Shaping a minibinder against an Exiguobacterium acetyltransferase

A tyrosine sits in a loop of this Exiguobacterium acetyltransferase, offering a binder both an aromatic ring and a hydrogen-bonding hydroxyl. Beside it, short strands and a connecting turn present hydrophobic side chains and exposed backbone. Every structure here, and every gain, loss or tie, is a computed estimate rather than a measurement.

The target sequence, possibly one domain of the enzyme, is: MKKLLILIGDSGHAKVIEHIAIRSGWTILAKLDDRHHEMRVAQNGIILGNTDLLHKLMSDYEDVKVFIAIGANRVRDLIFNKLNLPHESYATLIDPSAIISDDVEIGYGTCIMPNSVINPSSLIGNQVIINTRAVVEHDNIINDYVHLSPGCVLTGNVQVEMGCHIGAGATLIPGIQVGSWSIVGAGSTVIRNVDSDVTVVGSPSRVLLNVNGGR

The starting binder, 69 residues long, is: MAKKLVEKILKASQEYRKAFVQVVLEKVGLEDEKEVTVKELEAFLDELEESGELEEFFEKVEEKLKEMS

The predicted pose of the binder on its target:
């Protein structure tokens, strides 16, 4: 039985997602984006069109899964709610080069990018992005809509709450908790817990005042 | 009739749609195009129906599909 996938979003992030899906044995049925006005068929047979085609395509095929190929955490959350599909309708995409311990649980609609590592007893939520070469050590809890950017390192017993963005190359020391919808700037070294709805930067990281717009 | 045919093609396999679109583009001399609108496909099939070429066209699609396997 073919594994059919519909991608929501048609930008640079979606290109990476498409490649991972294909390497993992998925067939891309359609790429949908709100900026598409007319339905088209690409030369490779992929259907292109507006997101309002989603339910029709799902009714026309059995066992179709969906993936929200959008990098921005808030936007991914908004689209999930707008589509109003159960979590089970979303694919989990794991690049074959990722190394994931046997007891790790991974939620729906989550993508695990090339060369990432997830060590034992970690829990990964729904709609999470674990990006290229990110490291998740043992006993981590990564909640829904989190984005772990390329090359970041979470050491043991780290907890990242819903919607956080951990910047590229950032390091979190053991036992750190990052509050919901917070941003850890690229290259930061986090040695203290981070409150919700803040941005921290630097090594060691400090709260960046008055920078809490729209993330 | 063309709308119904296009709907059937949209429900077919990706390999079939790929073969179909390639044969369409070959027949109209537009092999460099990357995609075709559904409306253009409908118009193309309507023209083939009027000329009595539908069966011959789909036979070429099946031939193209076999070449791709």
């Amino acid at each position: 039985m073919k594994k059919l996938l519909i991608l929501i979003g048609d930008s640079g992030h979606a290109k990476v997602i498409e490649h991972i899906a294909i390497r993992s044995g998925w067939t891309i049925l359609a790429k949908l984006d709100d900026r598409h006005h007319e339905m088209r068929v690409a030369q490779n047979g992929i259907i292109l069109g507006n997101t309002d085609l989603l339910h029709k395509l799902m009714s026309d095929y059995e066992d179709v899964k969906v993936f929200i190929a959008i990098g921005a955490n808030r936007v991914r959350d908004l689209i999930f709610n707008k589509l109003n599909l159960p979590h089970e309708s979303y694919a989990t995409l794991i690049d074959p080069s990722a190394i994931i311990s046997d007891d790790v649980e991974i939620g729906y609609g989550t993508c695990i990018m090339p060369n990432s590592v997830i060590n034992p007893s970690s829990l990964i939520g729904n709609q999470v992005i674990i990006n290229t070469r990110a490291v998740v050590e043992h006993d981590n809890i990564i909640n829904d809509y989190v984005h772990l950017s390329p090359g970041c390192v979470l050491t043991g017993n780290v907890q990242v709450e819903m919607g956080c963005h951990i910047g590229a190359g950032a390091t979190l020391i053991p036992g750190i908790q990052v509050g919901s919808w917070s941003i850890v700037g690229a290259g930061s070294t986090v040695i203290r817990n981070v409150d919700s709805d803040v941005t921290v930067v630097g090594s060691p990281s400090r709260v960046l005042l008055n920078v809490n717009g729209g993330r | 009739m063309a709308k119904k045919l296009v709907e059937k093609i949209l429900k077919a396999s990706q390999e079939y749609r790929k073969a179909f679109v390639q044969v369409v583009l070959e027949k109209v001399g537009l092999e460099d195009e990357k995609e075709v609108t559904v409306k253009e496909l409908e118009a193309f099939l309507d023209e083939l129906e009027e000329s009595g070429e539908l069966e011959e066209f789909f036979e070429k699609v099946e031939e193209k599909l076999k070449e791709m396997s």

The binder's first two helices meet the target around Tyr61 and Gly45, while its short strand pairs with the target strand carrying Arg40 and Val41. Each step swaps one or more binder residues and is compared with the reference, the best design so far.

We begin with Lys11Gln and Arg17Phe. Lys11, in the first helix, rests on target Asp60 and hydrogen-bonds through its backbone to target Tyr61. Arg17, in the second helix, lies against the target's Val41, Gly45 and Ile47, and hydrogen-bonds to Tyr61 and the Gly45 backbone. The modelled interface deteriorates sharply. No reliable binding arrangement emerges. Phenylalanine cannot make arginine's hydrogen bonds, a plausible cause, though the two swaps cannot be judged separately.

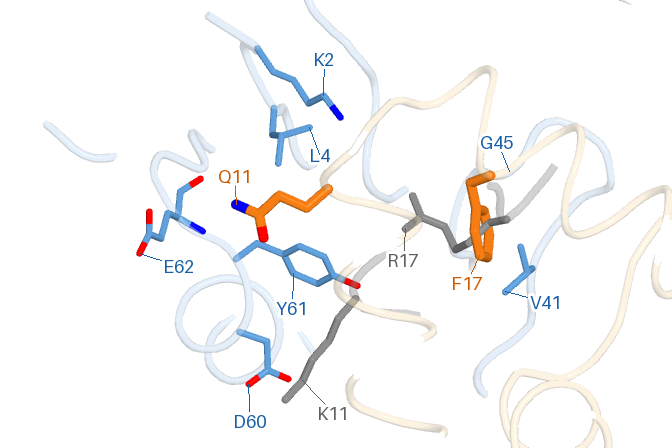
Arg17Phe and Lys11Gln near target Val41, Gly45, Asp60 and Tyr61, with old side chains in gray, new ones in orange and target residues in blue. Dashes in these pictures mark polar contacts in a single prediction; the description keeps to bonds found in a majority of the models.

Next come Glu33His, Glu35Leu, Val38Ala and Leu41Phe. Glu33, in a loop, grazes target Gln43, and Glu35, in the strand, lies on target Arg40 and Leu48, forming a salt bridge with the arginine. In the third helix, Val38 packs and pairs backbones with target Met39, while Leu41 only brushes target Val41. Together the swaps make the modelled interface deteriorate severely. The binder's placement becomes too uncertain to read contacts from, and no single swap can be blamed.

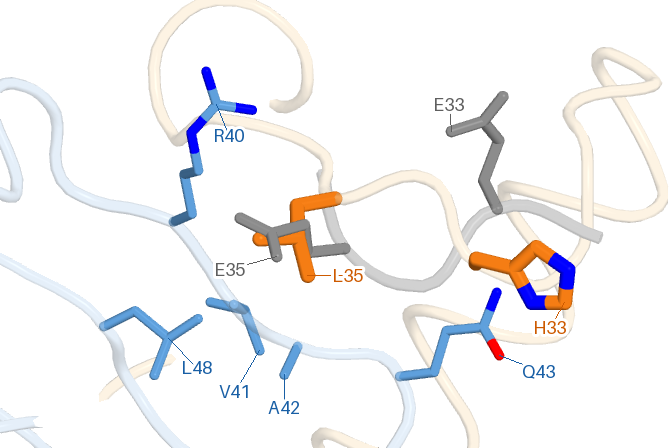
Glu35Leu and Glu33His beside target Arg40, Gln43 and Leu48.

Arg17Ser then changes, by itself, the arginine that reaches target Val41, Gly45, Ile47 and Tyr61. The modelled interface deteriorates. Serine touches only Gly45, and binder Leu10 shifts from target Met39 and Ile47 onto Val41. New hydrogen bonds from binder Gln14 and Glu33 do not compensate. Serine is probably too short to supply either the packing or the distant hydrogen bonds.

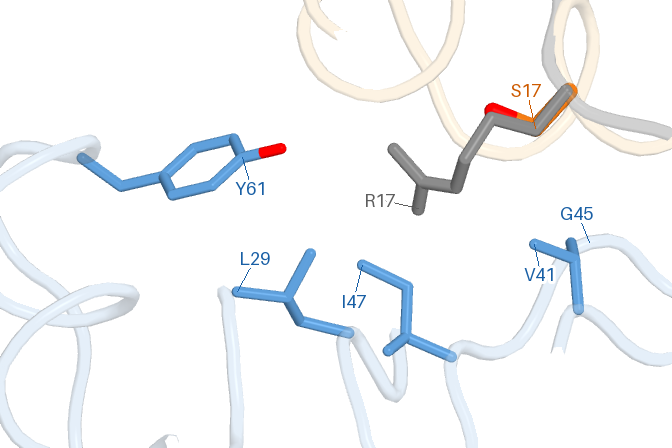
Arg17Ser with target Val41, Gly45, Ile47 and Tyr61.

Val36Tyr alters a strand residue whose backbone hydrogen-bonds to that of target Val41. A large deterioration of the modelled interface follows, leaving no dependable picture of the complex. Tyrosine has the same backbone groups, so the likely trouble is its bulk, which may disturb the strand pairing or the binder's own fold.

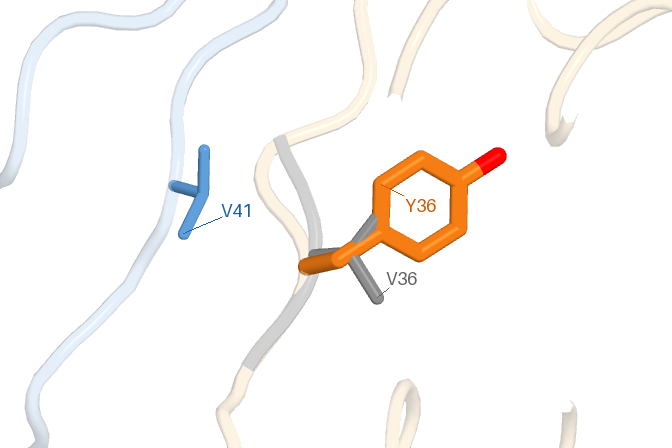
Val36Tyr next to target Val41.

The next step pairs Gln14Arg with Lys18Gln in the second helix. Gln14 lies on target Thr27 and Gly45 and hydrogen-bonds to the backbone of target Asn44, a residue that Lys18 also touches. The modelled interface improves, and this design becomes the reference. Arg14 keeps the glutamine's contacts, adding packing on target Ile46 and a hydrogen bond to the target Ile28 backbone. Gln18 stays on Asn44, while binder Gln22 and Glu33 now engage target Gln43. Arginine's reach plausibly helps, but the gain belongs to the pair.

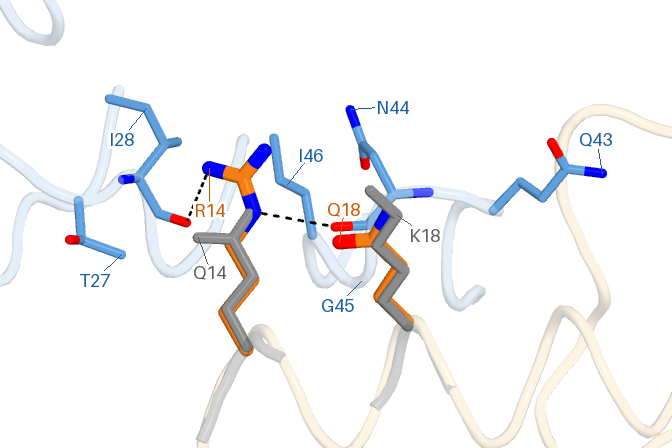
Gln14Arg and Lys18Gln among target Thr27, Ile28, Asn44, Gly45 and Ile46.

Glu35Ser replaces the strand glutamate that covers target Leu48 and forms the salt bridge with target Arg40. Again the modelled interface improves, so Ser35 is carried forward. The serine simply hydrogen-bonds to Arg40. An exposed salt bridge often contributes little, because both charges are already well served by water, and a small polar residue may let the strands settle together more easily.

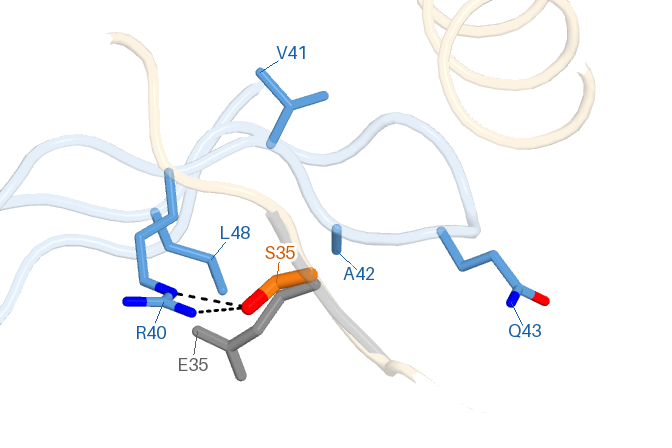
Glu35Ser facing target Arg40 and Leu48.

Glu59Arg reverses a charge in the fourth helix, where the glutamate has no lasting contact with the target. The modelled interface is essentially unchanged, and the reference keeps Glu59. The arginine finds no steady partner either, which probably explains the tie.

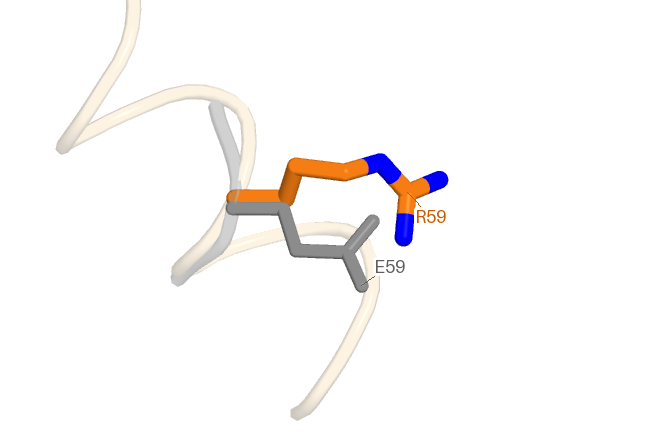
Glu59Arg, with no target residue close enough to be drawn.

Arg14Gln and Ser35Glu restore two starting residues. In the reference, Arg14 packs on target Gly45 and Ile46 and bonds to the target backbone at Ile28 and Asn44, while Ser35 bonds to target Arg40. Here the modelled interface deteriorates. Gln14 touches Thr27, Gly45 and Asn44 but misses Ile28 and Ile46, and Glu35 regains its salt bridge. Since serine has already outperformed glutamate at position 35, this result does not establish the value of Arg14 alone.

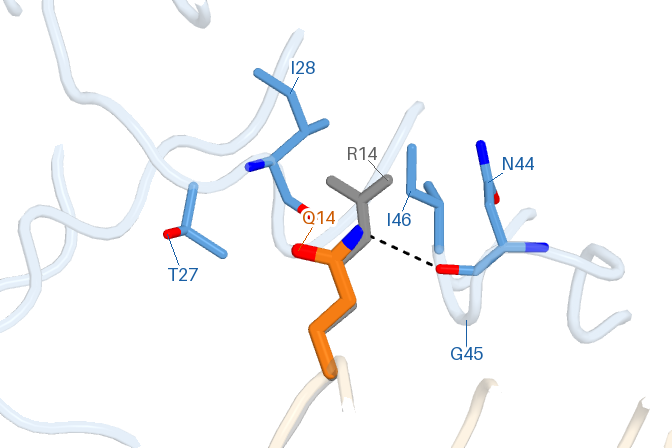
Arg14Gln with target Thr27, Ile28, Asn44, Gly45 and Ile46.

Now Leu10Phe, Glu31Asp, Lys34Arg and Thr37Arg arrive together. Leu10 sits against target Met39 and Ile47, its backbone bonded to target Tyr61. The loop residues Glu31 and Lys34 use their backbones to hold target Gln43, and Thr37 leans on target Arg40. The result is a steep deterioration of the modelled interface. Phe10 adds contact with target Val41, and Arg34 keeps its backbone bond. Arg37 forms a salt bridge with target Glu38 but brings positive charge close to Arg40. Asp31 hardly reaches Gln43, and binder Val21 and Glu33 lose it too. The loosened hold on Gln43 and the charge repulsion are both reasonable suspects.

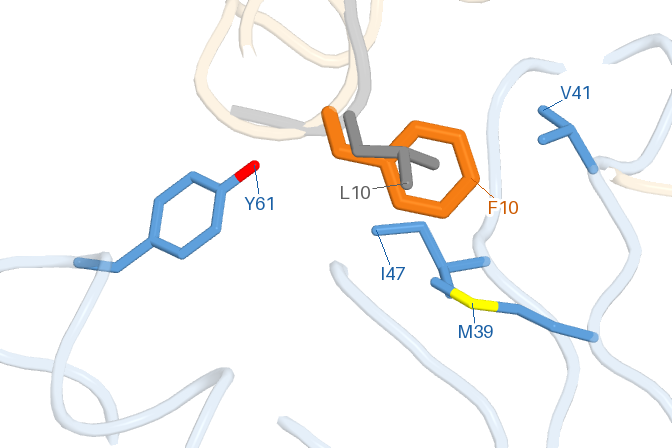
Leu10Phe against target Met39, Val41, Ile47 and Tyr61.

Another step combines Lys11Leu, Leu30Gln, Glu33Arg and Thr37Ser. Lys11 contacts target Asp60 and Tyr61, Leu30 is a loop residue with no steady partner, the Glu33 backbone bonds to target Gln43, and Thr37 rests on target Arg40. With these swaps the modelled interface improves, and all are carried into the reference. Leu11 packs on Asp60 and Tyr61, though the backbone bond at this position disappears. Gln30 remains free, Ser37 stays on Arg40, and Arg33 keeps the Gln43 bond while approaching the like charge of Arg40. Binder Arg14 loses its bond to target Ile28. Leucine against the tyrosine ring is an appealing explanation, but it is never tested alone.

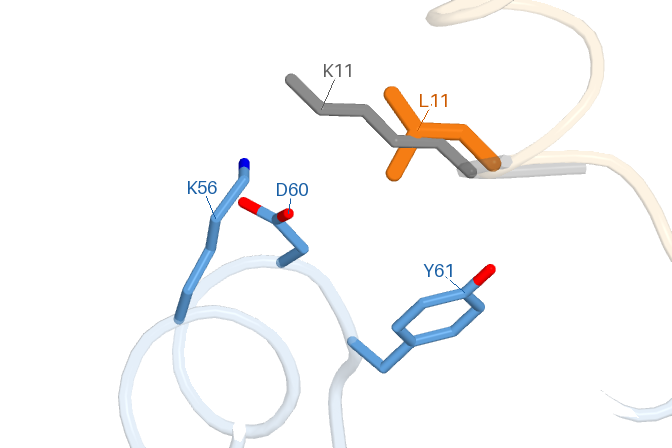
Lys11Leu beside target Asp60 and Tyr61.

Arg14Ala, Arg17Leu, Gln22His and Leu25Asn rework the second helix. Arg14 covers target Thr27, Gly45 and Ile46, and Arg17 spans target Val41, Gly45, Ile47 and Tyr61. Leu25 packs on target Gln43, which Gln22 just skims. The modelled interface deteriorates greatly. Ala14 and Asn25 make only glancing contact, His22 makes none that lasts, and Leu17 retains only Gly45. The loss probably reflects packing and hydrogen bonds stripped from much of the helix at once.

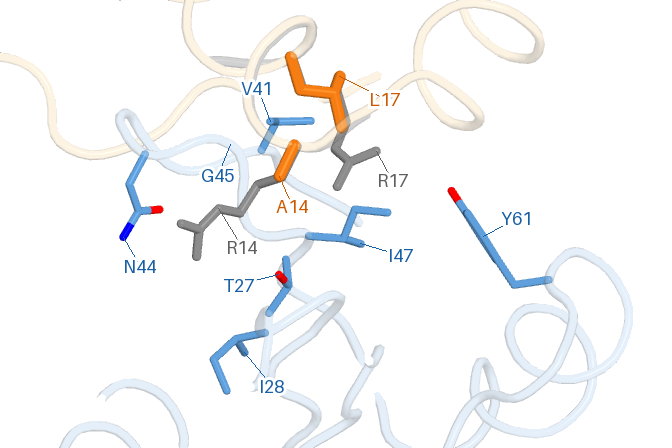
Arg17Leu and Arg14Ala near target Thr27, Val41, Gly45, Ile47 and Tyr61.

Consider next Glu15His, Glu31Gln, Arg33Tyr and Leu41Phe. Glu15, in the second helix, forms a salt bridge with target Lys2. Glu31 and Arg33 bond through their backbones to target Gln43, and binder Leu41 now packs on target Val41. This combination causes the modelled interface to deteriorate heavily. His15 loses the salt bridge, and binder Leu10 leaves target Ile47. Gln31, Tyr33 and Phe41 keep the bonds and packing of their predecessors. The missing charge pair or crowding by phenylalanine may contribute, but the contacts do not fully explain so large a loss.

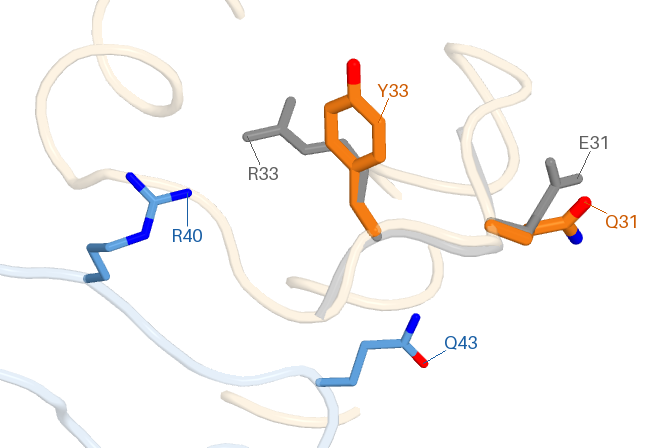
Arg33Tyr and Glu31Gln by target Arg40 and Gln43.

Arg17Lys and Ser35Asn are both chemically conservative. Arg17 has its usual packing and its bonds to target Gly45 and Tyr61, while Ser35 bonds to target Arg40 through both backbone and side chain. The modelled interface deteriorates by a wide margin. Lys17 still reaches Gly45, Ile47 and Tyr61, but loses target Val41 and the bond to the Gly45 backbone. Asn35 packs on target Arg40, Ala42 and Leu48, keeping the side-chain bond but not the backbone one. Lysine may be unable to bridge partners as arginine's broad tip does, although asparagine could also be disturbing the strand.

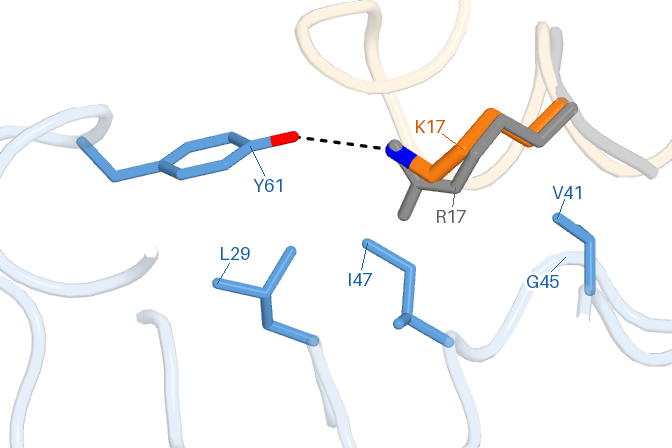
Arg17Lys with target Val41, Gly45, Ile47 and Tyr61.

Arg17Ile puts a branched hydrophobic residue where arginine packs on target Val41, Gly45 and Ile47 and bonds to target Tyr61. On this swap the modelled interface deteriorates. Isoleucine touches only Gly45, and binder Leu10 comes off target Met39 and Ile47, although binder Arg14 recovers its bond to target Ile28. The resemblance to the serine result suggests that this position needs reach and hydrogen-bond donors, which hydrophobicity cannot replace.

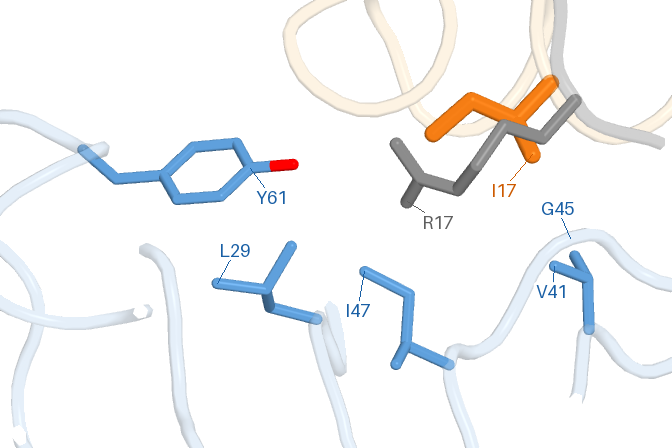
Arg17Ile amid target Val41, Gly45, Ile47 and Tyr61.

Val38Arg changes the third-helix residue that packs and pairs backbones with target Met39. The outcome is a deterioration of the modelled interface. Arg38 preserves both contacts, and binder Arg14 regains target Ile28, but binder Leu11 slips off target Tyr61. A long, charged side chain may suit the methionine less well and shift the binder, though the local contacts show no clear cause.

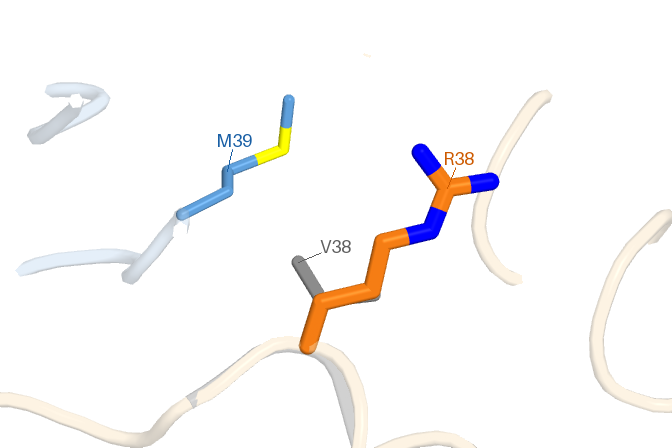
Val38Arg against target Met39.

The best design overall carries Lys11Leu, Gln14Arg, Lys18Gln, Leu30Gln, Glu33Arg, Glu35Ser and Thr37Ser. Its modelled interface is confidently predicted and greatly improved over the start.

Its sequence is: MAKKLVEKILLASREYRQAFVQVVLEKVGQEDRKSVSVKELEAFLDELEESGELEEFFEKVEEKLKEMS

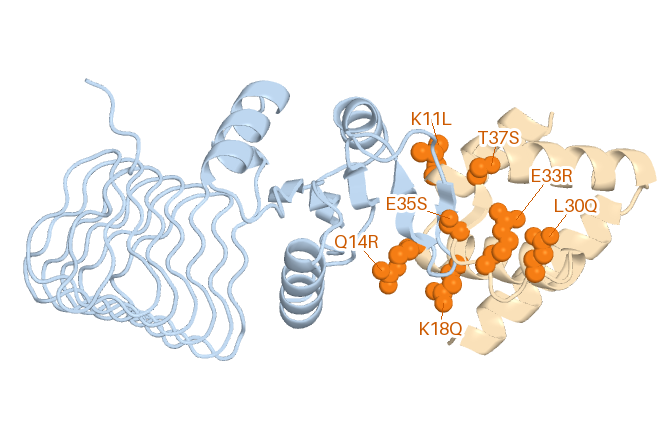
The final complex, with the target in pale blue, the binder in pale orange and side chains that differ from the start as orange spheres.

The predictions favor, most clearly, arginine at binder position 17, packing across target Val41, Gly45 and Ile47 while hydrogen-bonding to Tyr61 and the Gly45 backbone. They also favor a compact strand and its flank: Ser35 bonded to target Arg40, Val36 paired with target Val41, and Val38 against target Met39.

Other preferences rest on combined swaps and are less certain. These are leucines at binder positions 10 and 11 for target Met39, Ile47 and Tyr61, a long Arg14 over target Thr27 and Ile46, and an acidic Glu15 for target Lys2. Target Gln43 appears best held by packing from binder Val21 and Leu25 and by backbone bonds from the binder's loop.

The predictions argue against replacing Arg17, placing a bulky aromatic at binder position 36 or arginine at 38, and choosing glutamate over serine at 35 merely to make a salt bridge.